A protein surface that mixes aliphatic and aromatic side chains with histidines and charged groups poses a problem of balance. A partner must shield the greasy parts from water, match their contours, and compensate any polar group it buries. The site considered here, on a CZB domain-containing protein from Burkholderiales, was of this kind, and its partner was a helical minibinder of 73 residues. All structures and effects on binding described here were computed, not measured.

The target sequence, possibly a single domain of the protein, was: MAAHENWKIRLSTFLAGKSSEYLRPEIICFDNRCDLGKWLHGSAQEQLGKYSSFQQLVAEHKSFHYHASNVVSLTQSGKKEEAQKLLLNGFQQSSERVIKLLNELS

The starting binder was: GEEDEDDEFTEEERAEFRRAARRYPIQIAKIAILIDIVVISGNPEAERLLERLMSSLPPEAVRILRRMIRSIS

Computed backbone of the complex, before any changes:
């Protein structure tokens, strides 16, 4: 079926969303070399680390990153079914939890 | 060592970011995470929330954050 061929295109389009660039595992970690990620895991922890709402947000973000990195790694290893299952379960649920938390905290 | 176009960010831009992050640390933390979700997933709800939060910040901070979004994607 076209659905399984489409998951690779869908994964690229879904992950690239509004841009033509495709995500790489290094980018998915976000904390690699990005100034924003370095701040979030460095100075922001010093300023905000004592607040439980911030720690919850960071923990959910790490979980999201973990799932996103695994989706890409599984895809690159040719494990398409595992990648899609993770995309639809752990990754999707993690992104929904982060968004819900951000909406409640705004 | 290397001198380049100071391609991504100048010292002045980094200082502006640090000032914004001192004043709006929670908001910028939320934005950082939303940028990540938008770039990785393209989730339209995350995009709408990101726009809303960016609108609440001063233009200097928004400009720097937009450049950071481009450097990620």
């Amino acid at each position: 079926m076209a659905a399984h061929e489409n998951w690779k295109i869908r994964l690229s389009t879904f992950l690239a969303g509004k841009s033509s660039e495709y995500l790489r595992p290094e980018i998915i970690c976000f904390d690699n070399r990005c100034d924003l990620g370095k701040w979030l895991h460095g100075s922001a922890q010093e300023q905000l680390g004592k607040y439980s709402s911030f720690q919850q947000l960071v923990a959910e973000h790490k979980s999201f990153h973990y799932h996103a990195s695994n989706v890409v790694s599984l895809t690159q290893s040719g494990k398409k079914e595992e990648a899609q299952k993770l995309l639809l379960n752990g990754f999707q649920q993690s992104s929904e939890r982060v968004i819900k938390l951000l909406n409640e905290l705004s | 060592g290397e001198e380049d176009e100071d391609d991504e960010f100048t010292e002045e831009e980094r200082a502006e970011f640090r000032r914004a992050a001192r004043r709006y640390p929670i908001q910028i933390a939320k934005i950082a995470i939303l940028i990540d979700i938008v770039v990785i997933s393209g989730n339209p709800e995350a995009e709408r929330l990101l726009e809303r939060l960016m609108s609440s910040l001063p233009p200097e901070a928004v400009r720097i954050l937009r450049r950071m979004i481009r450097s990620i994607s």

In the starting model, the binder's third helix made most of the contacts, flanked by helices 2, 4 and 5. Every edit was made in the binder, and each variant was compared with the baseline, meaning the best design up to that point.

The first edit, p.Asn43Ser, in the loop after helix 3, was predicted to leave the stability of the complex about the same. Asparagine had rested against target Ile99, which the shorter serine only grazed. That contact apparently contributed little, and the baseline was kept.

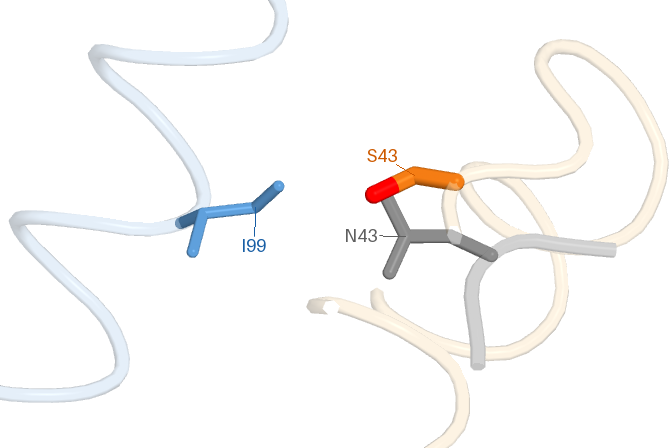
Binder edit p.Asn43Ser beside target Ile99, with the old side chain in gray, the new one in orange and the target in blue. Throughout, dashed lines are the polar contacts of just the one model drawn; a bond that most other predictions lack is treated as absent in the text.

Together, p.Ile26Pro, p.Ile33Phe and p.Ser41Asn, all in helix 3, were predicted to destabilize the complex severely. Binder Ile26 had covered target Leu48, Ile33 had sat among target Leu40, Leu57 and His61, and Ser41 had met target Phe91. The variant could not be placed reliably, so its contacts were unknown. Proline may have disturbed the helix, or the rigid phenyl ring may have fitted poorly.

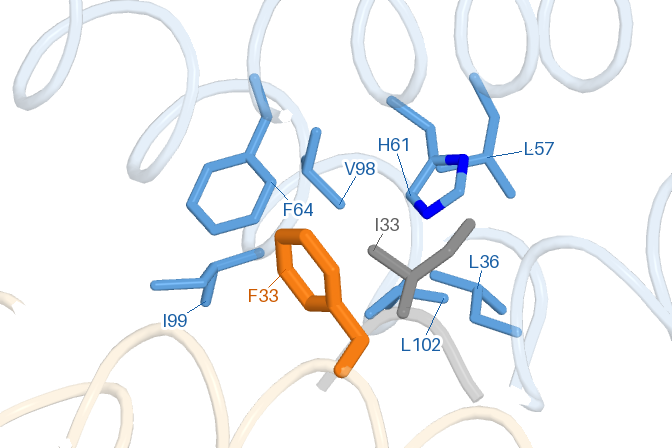
Binder edit p.Ile33Phe with target Leu36, Leu57, His61, Phe64 and Leu102.

A variant carrying p.Arg14Asn, p.Ile33Asn, p.Ile40Leu and p.Leu49Asn was predicted to destabilize the complex. In the baseline, binder Arg14 formed a salt bridge with target Asp35, Ile40 lay against target Ile28, Phe64, Ala68 and Phe91, and Leu49 touched target Leu102. No dependable arrangement emerged for the variant. Asparagine supplies neither a charge nor much nonpolar surface, which could have mattered at any of its new positions.

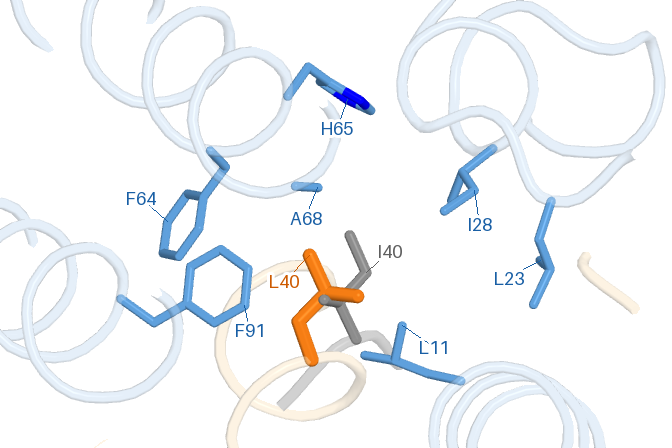
Binder edit p.Ile40Leu among target Ile28, Phe64, His65, Ala68 and Phe91.

The helix 3 edit p.Ile28Phe made no appreciable difference to predicted stability and was not retained. Both side chains lay against target Trp39. Binder Phe9 gained a contact with target Asp35, while binder Ile37, Asn43 and Ala46 lost theirs with target Ile99. An aromatic partner for the tryptophan thus seemed to offer no net advantage over an aliphatic one.

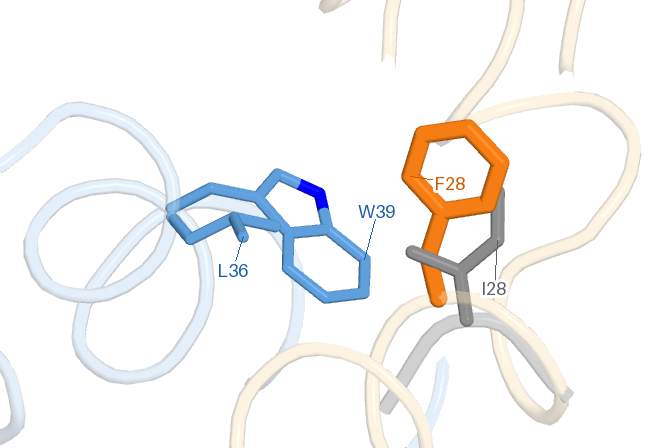
Binder edit p.Ile28Phe near target Leu36 and Trp39.

Further along helix 3, p.Leu34Ala was predicted to stabilize the complex, and this variant became the baseline. Leucine had pressed on target Leu102. Alanine scarcely reached that residue, but the neighboring binder Ile33 now packed against it. The larger side chain may have acted as a spacer, so that trimming it let the helix settle more comfortably.

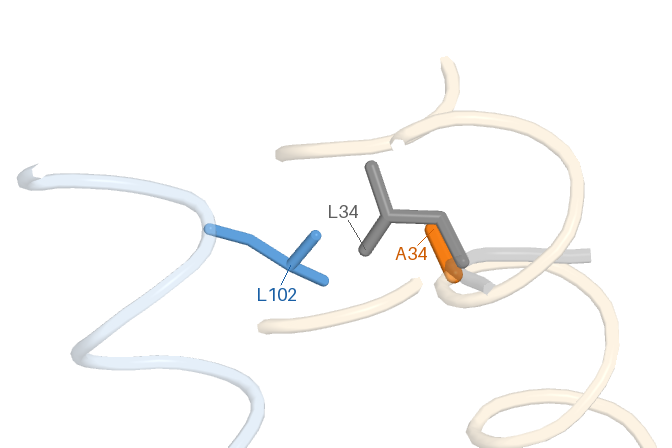
Binder edit p.Leu34Ala beside target Leu102.

For p.Arg22Leu, p.Ile33Arg, p.Met68Asp and p.Arg70Ala combined, the prediction was a strongly destabilized complex. Binder Arg22 had only brushed target Gln47, and Arg70 had no lasting partner. Ile33, however, had occupied a leucine-rich patch of the target, and Met68 had adjoined target Asp35. Burying arginine in the former and bringing a like charge toward the latter were both plausible penalties, although there was no trustworthy model of the bound variant to support either.

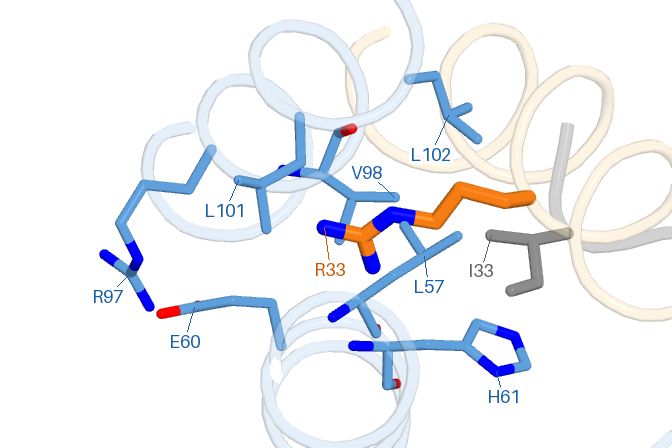
Binder edit p.Ile33Arg, overlaid on the baseline's pose, with target Leu57, Glu60, His61, Val98 and Leu102.

In helix 2, p.Phe17Arg was predicted to destabilize the complex. The phenyl ring had covered target Leu36 and Trp39, whereas arginine found no steady partner. The binder shifted, bringing its Pro25 onto target Trp39 but separating its Ala21 from that ring, its Leu49 from target Asn103, and its Arg14 from the salt bridge with target Asp35. The hydrophobic ring probably helped to hold this flank in place.

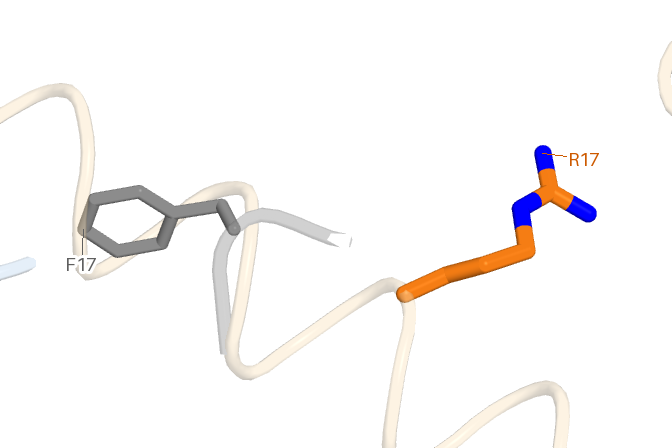
Binder edit p.Phe17Arg, with the old binder overlaid on the new pose and no target residue near enough to be drawn.

The set p.Glu3Asp, p.Ala29Phe and p.Ile33Leu was predicted to be roughly neutral, leaving the baseline unchanged. Binder position 3 made no steady contact in either form. Ala29 had touched target Trp39, and phenylalanine extended that reach to target Ile28, Leu40, Leu48, Phe54, Leu57 and Val58. Binder Leu33 preserved most of isoleucine's contacts. Elsewhere some packing was gained, but binder Lys30 and Leu49 stopped packing against target Leu105 and Asn103, respectively. Broader contact did not in itself improve predicted binding.

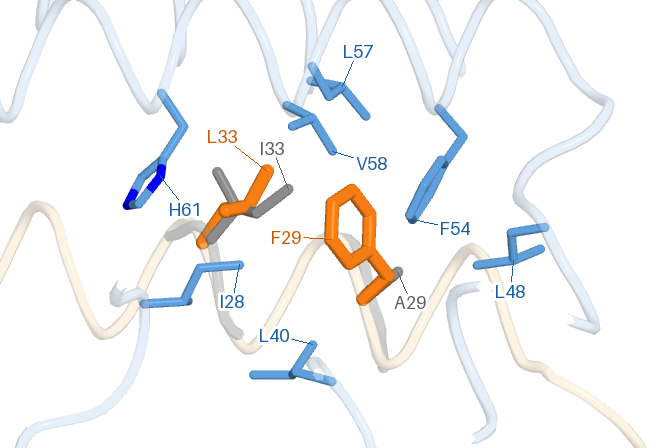
Binder edits p.Ala29Phe and p.Ile33Leu with target Ile28, Leu40, Leu48, Phe54, Leu57, Val58 and His61.

With p.Leu49Ile, in helix 4, the complex was predicted to be about as stable as before, and the edit was set aside. Although the binder moved, both isomers lay against target Leu102 and Asn103, suggesting that the position of the branch mattered little here.

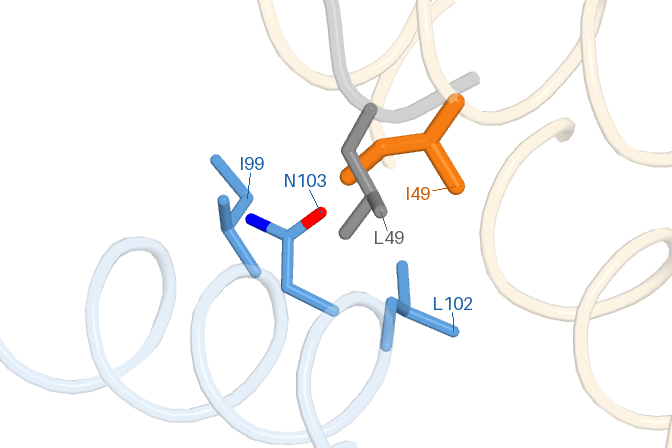
Binder edit p.Leu49Ile near target Ile99, Leu102 and Asn103.

Introducing p.Asp36Glu, p.Arg52Lys, p.Met68Phe and p.Ser73Ala was predicted to destabilize the complex. Binder Glu36 kept aspartate's hydrogen bonds to target His61 and His65, though it no longer packed against His61. Lys52 lacked arginine's hydrogen bond to target Asn103, Phe68 reached target Leu36 as well as Asp35, and Ala73 gave up faint contacts with target His4 and Arg10. The longer acid or the lost hydrogen bond could have been responsible, but neither was tested alone.

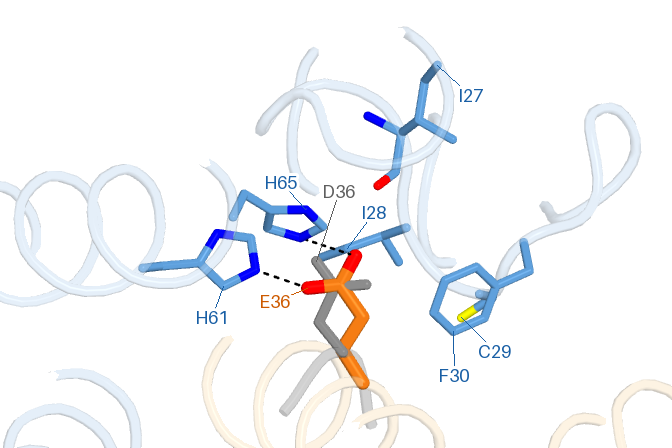
Binder edit p.Asp36Glu with target Ile28, Phe30, His61 and His65.

The combination of p.Glu3Ile, p.Ile35Val and p.Glu45Asp was predicted to stabilize the complex, and all three edits entered the baseline. The binder shifted, and its Asp45, in helix 4, rested on target Ile99, which glutamate had only skimmed. Val35, in helix 3, lost a marginal contact with target Leu36, while binder position 3 remained without a partner. These small differences did not clearly explain the gain.

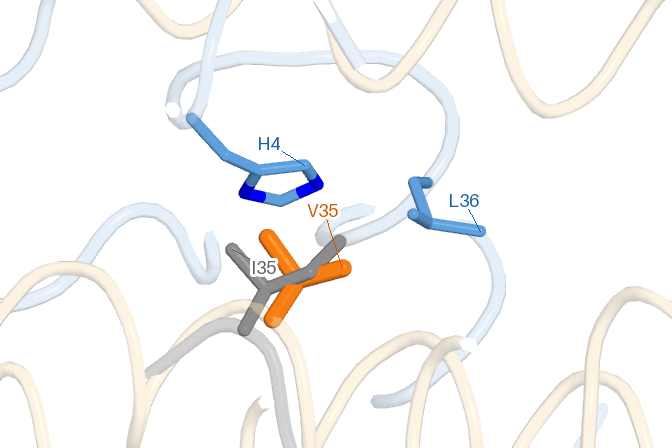
Binder edit p.Ile35Val near target His4 and Leu36.

In helix 5, p.Leu65Tyr was predicted to destabilize the complex greatly. Leucine had hardly reached target Leu36, and tyrosine made no steady contact. As the binder moved, target Leu36 exchanged binder Phe17 for Ile33, and binder Asp36 lost its packing against target Phe30 and His65. The bulky phenol may have disturbed the arrangement of the binder's own helices, affecting the interface indirectly.

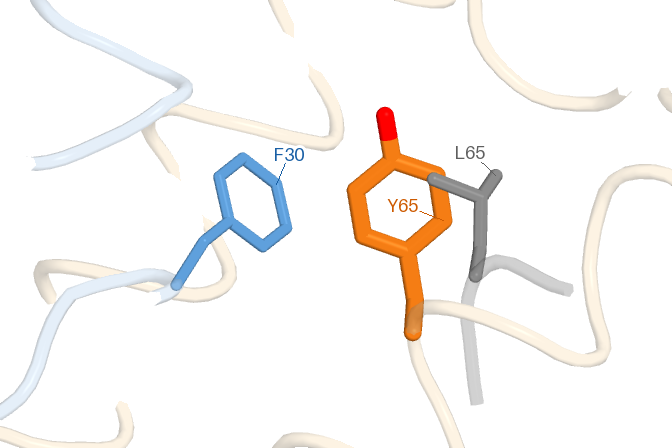
Binder edit p.Leu65Tyr and target Phe30, with the old binder overlaid on the new pose.

A destabilized complex was the prediction for p.Ala29His. Where alanine had met target Trp39, histidine also reached target Leu40, Leu48, Phe54 and Leu57, and binder Lys30 lost a hydrogen bond to the backbone of target Leu102. Phenylalanine had been tolerated at this position, albeit alongside other edits, so the cost more likely came from burying a polar ring among hydrocarbons than from size alone.

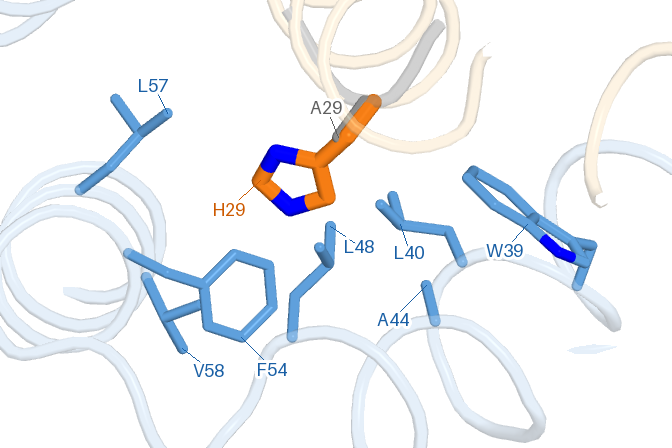
Binder edit p.Ala29His among target Trp39, Leu40, Leu48, Phe54 and Leu57.

The reversion p.Ala34Leu was predicted to destabilize the complex sharply. Leucine regained its contact with target Leu102, but binder Ile37 and Asn43 parted from target Ile99, and binder Leu49 from target Asn103. This supported the inference that bulk at binder position 34 held neighboring residues away from the target helix.

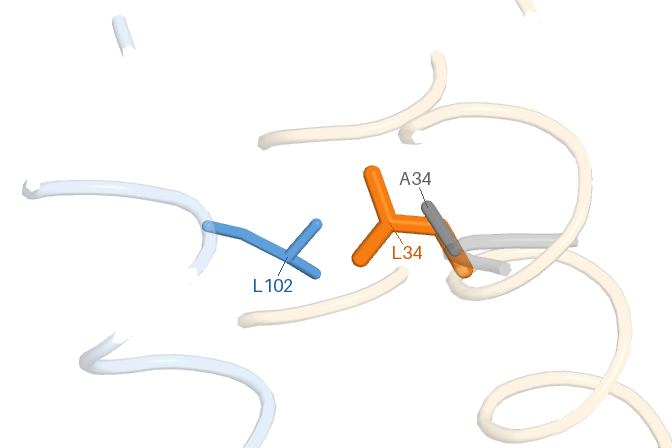
Binder edit p.Ala34Leu beside target Leu102.

When p.Asp6Gly and p.Ile28Val accompanied p.Ala34Leu, the predicted destabilization was again large. Binder position 6 had no steady contact before or after, and Val28 still met target Trp39. Leu34 lay against target Leu102, but in the shifted complex binder Ile33 no longer did. Binder Arg52 also lost its hydrogen bond to target Asn103, and Ile72 left target Phe30. Given its effect alone, the leucine was the likeliest cause.

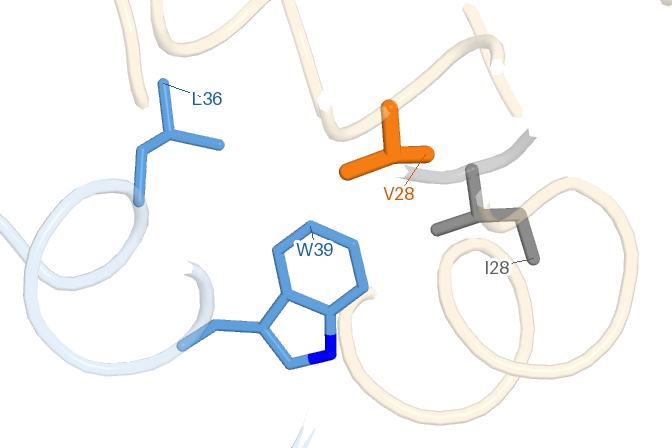
Binder edit p.Ile28Val near target Leu36 and Trp39.

The edits p.Phe9Lys, p.Arg22Val, p.Asp36Glu and p.Val39Leu were jointly predicted to destabilize the complex strongly. Binder Lys9 lost a glancing contact with target Asp35, while positions 22 and 39 stayed at the fringe of the interface. Glu36 maintained hydrogen bonds to target His61 and His65 but packed on His61 in place of Phe30 and His65. The binder moved, and its Ile72 also left target Phe30. Glutamate's extra methylene may have preserved the hydrogen bonds at the expense of nearby packing, though the accompanying edits left this uncertain.

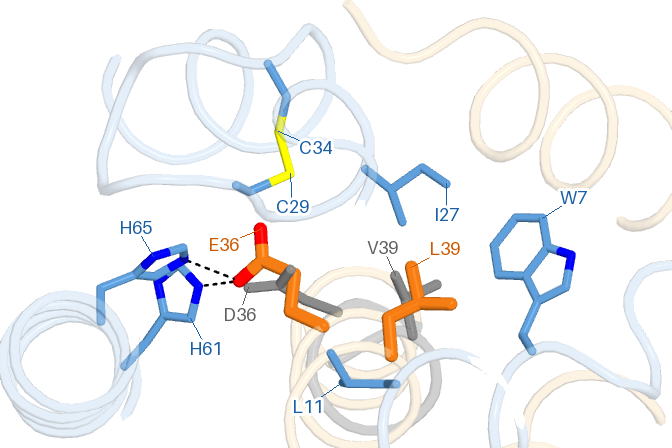
Binder edits p.Asp36Glu and p.Val39Leu with target Trp7, Leu11, Ile27, His61 and His65.

A variant with p.Ile37Trp, p.Val38Thr, p.Ile40Leu and p.Asp45Trp was predicted to form a far less stable complex. Binder Ile37 had fitted against target Phe64, Val98 and Ile99, Ile40 against target Leu11, Ile28, Phe64 and Phe91, and Asp45 against target Ile99. Binder Val38 had no regular partner. Crowding by the large indole rings was a reasonable suspicion, but the variant's placement was too uncertain to assign contacts.

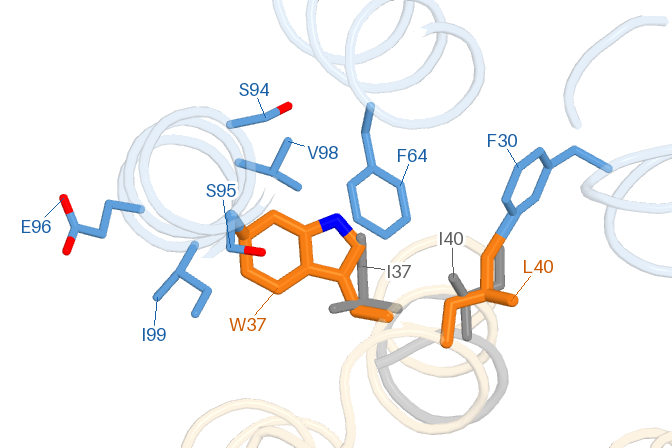
Binder edits p.Ile40Leu and p.Ile37Trp with target Phe30, Phe64, Ser95, Val98 and Ile99.

Near the start of helix 3, p.Pro25His was predicted to destabilize the complex. Histidine retained proline's contact with target Leu48 and added target Trp39, yet the binder shifted and its Ile72 lost target Phe30. Proline often suits the first turn of a helix, and its compact rigidity may have been worth more than the added contact.

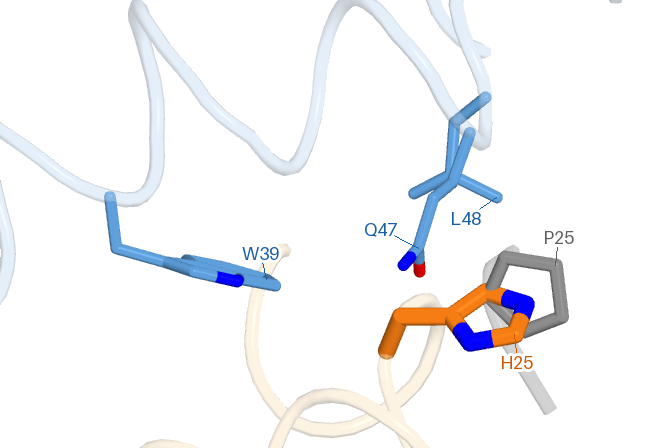
Binder edit p.Pro25His near target Trp39, Gln47 and Leu48.

Made together, p.Lys30Val, p.Val39Ile, p.Leu49Ile and p.Val62Ala were predicted to stabilize the complex and were carried forward. Binder Val30 still packed against target Leu102 and Leu105, without lysine's hydrogen bonds to their backbone. Ile39 engaged target Phe30, Ile49 added target Ile99, and binder position 62 stayed out of contact. Binder Ile26, Ile40 and Pro44 gained target Leu105, Leu23 and Trp7, respectively, while binder Asp36, Ile37 and Ile40 lost packing with target His65, Ile99 and Phe91. A better nonpolar fit may have outweighed the losses. No single edit could be credited, and p.Leu49Ile alone had earlier been neutral.

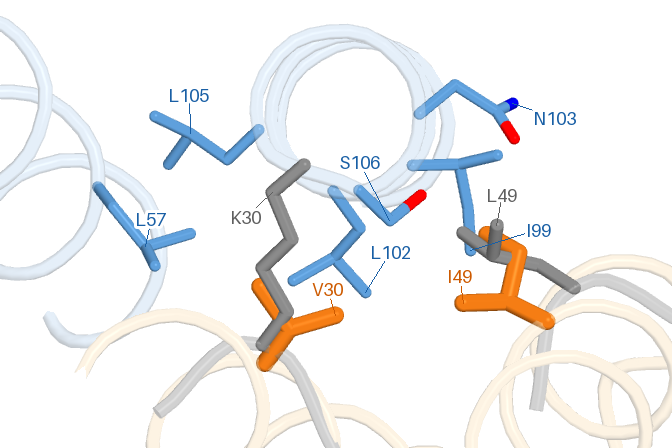
Binder edits p.Lys30Val and p.Leu49Ile with target Leu57, Ile99, Leu102, Asn103, Leu105 and Ser106.

That variant was the best overall, with a confidently modelled interface and a complex predicted to be far more stable than the starting one. It carried p.Glu3Ile, p.Lys30Val, p.Leu34Ala, p.Ile35Val, p.Val39Ile, p.Glu45Asp, p.Leu49Ile and p.Val62Ala.

Its sequence was: GEIDEDDEFTEEERAEFRRAARRYPIQIAVIAIAVDIVIISGNPDAERILERLMSSLPPEAARILRRMIRSIS

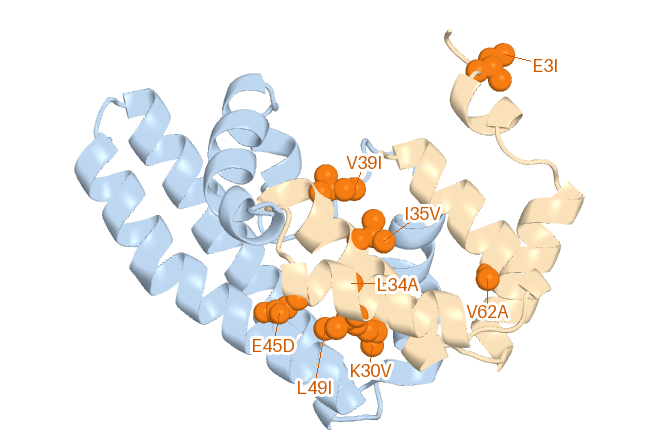
The whole final complex, with the target in pale blue, the binder in pale orange and the side chains that differ from the start as orange spheres.

The predictions favored a binder whose third helix presented a mostly aliphatic face: Ile26 and Val30 toward target Leu105, Ile33 among target Leu40, Leu57 and Leu102, Ile37 and Ile40 on target Phe64, and Ile39 on target Phe30. Within that face, they favored a small alanine at binder position 34 and, less certainly, the short carboxylate of Asp36 for target His61 and His65. On the flanks, the preferred design set Phe17 over target Leu36 and Trp39, Pro25 on target Leu48 and an aliphatic residue at position 49 against target Leu102, with Arg14 and Arg52 making polar links to target Asp35 and Asn103.

Single edits argued against leucine at binder position 34, tyrosine at 65, arginine at 17 and histidine at 25 or 29. Combined edits cast more tentative doubt on polar, charged or aromatic residues at 33, glutamate at 36, leucine at 40 and tryptophan at 37 or 45. Overall, the predictions favored nonpolar side chains sized to let their neighbors sit well, and gave no reward for added bulk alone.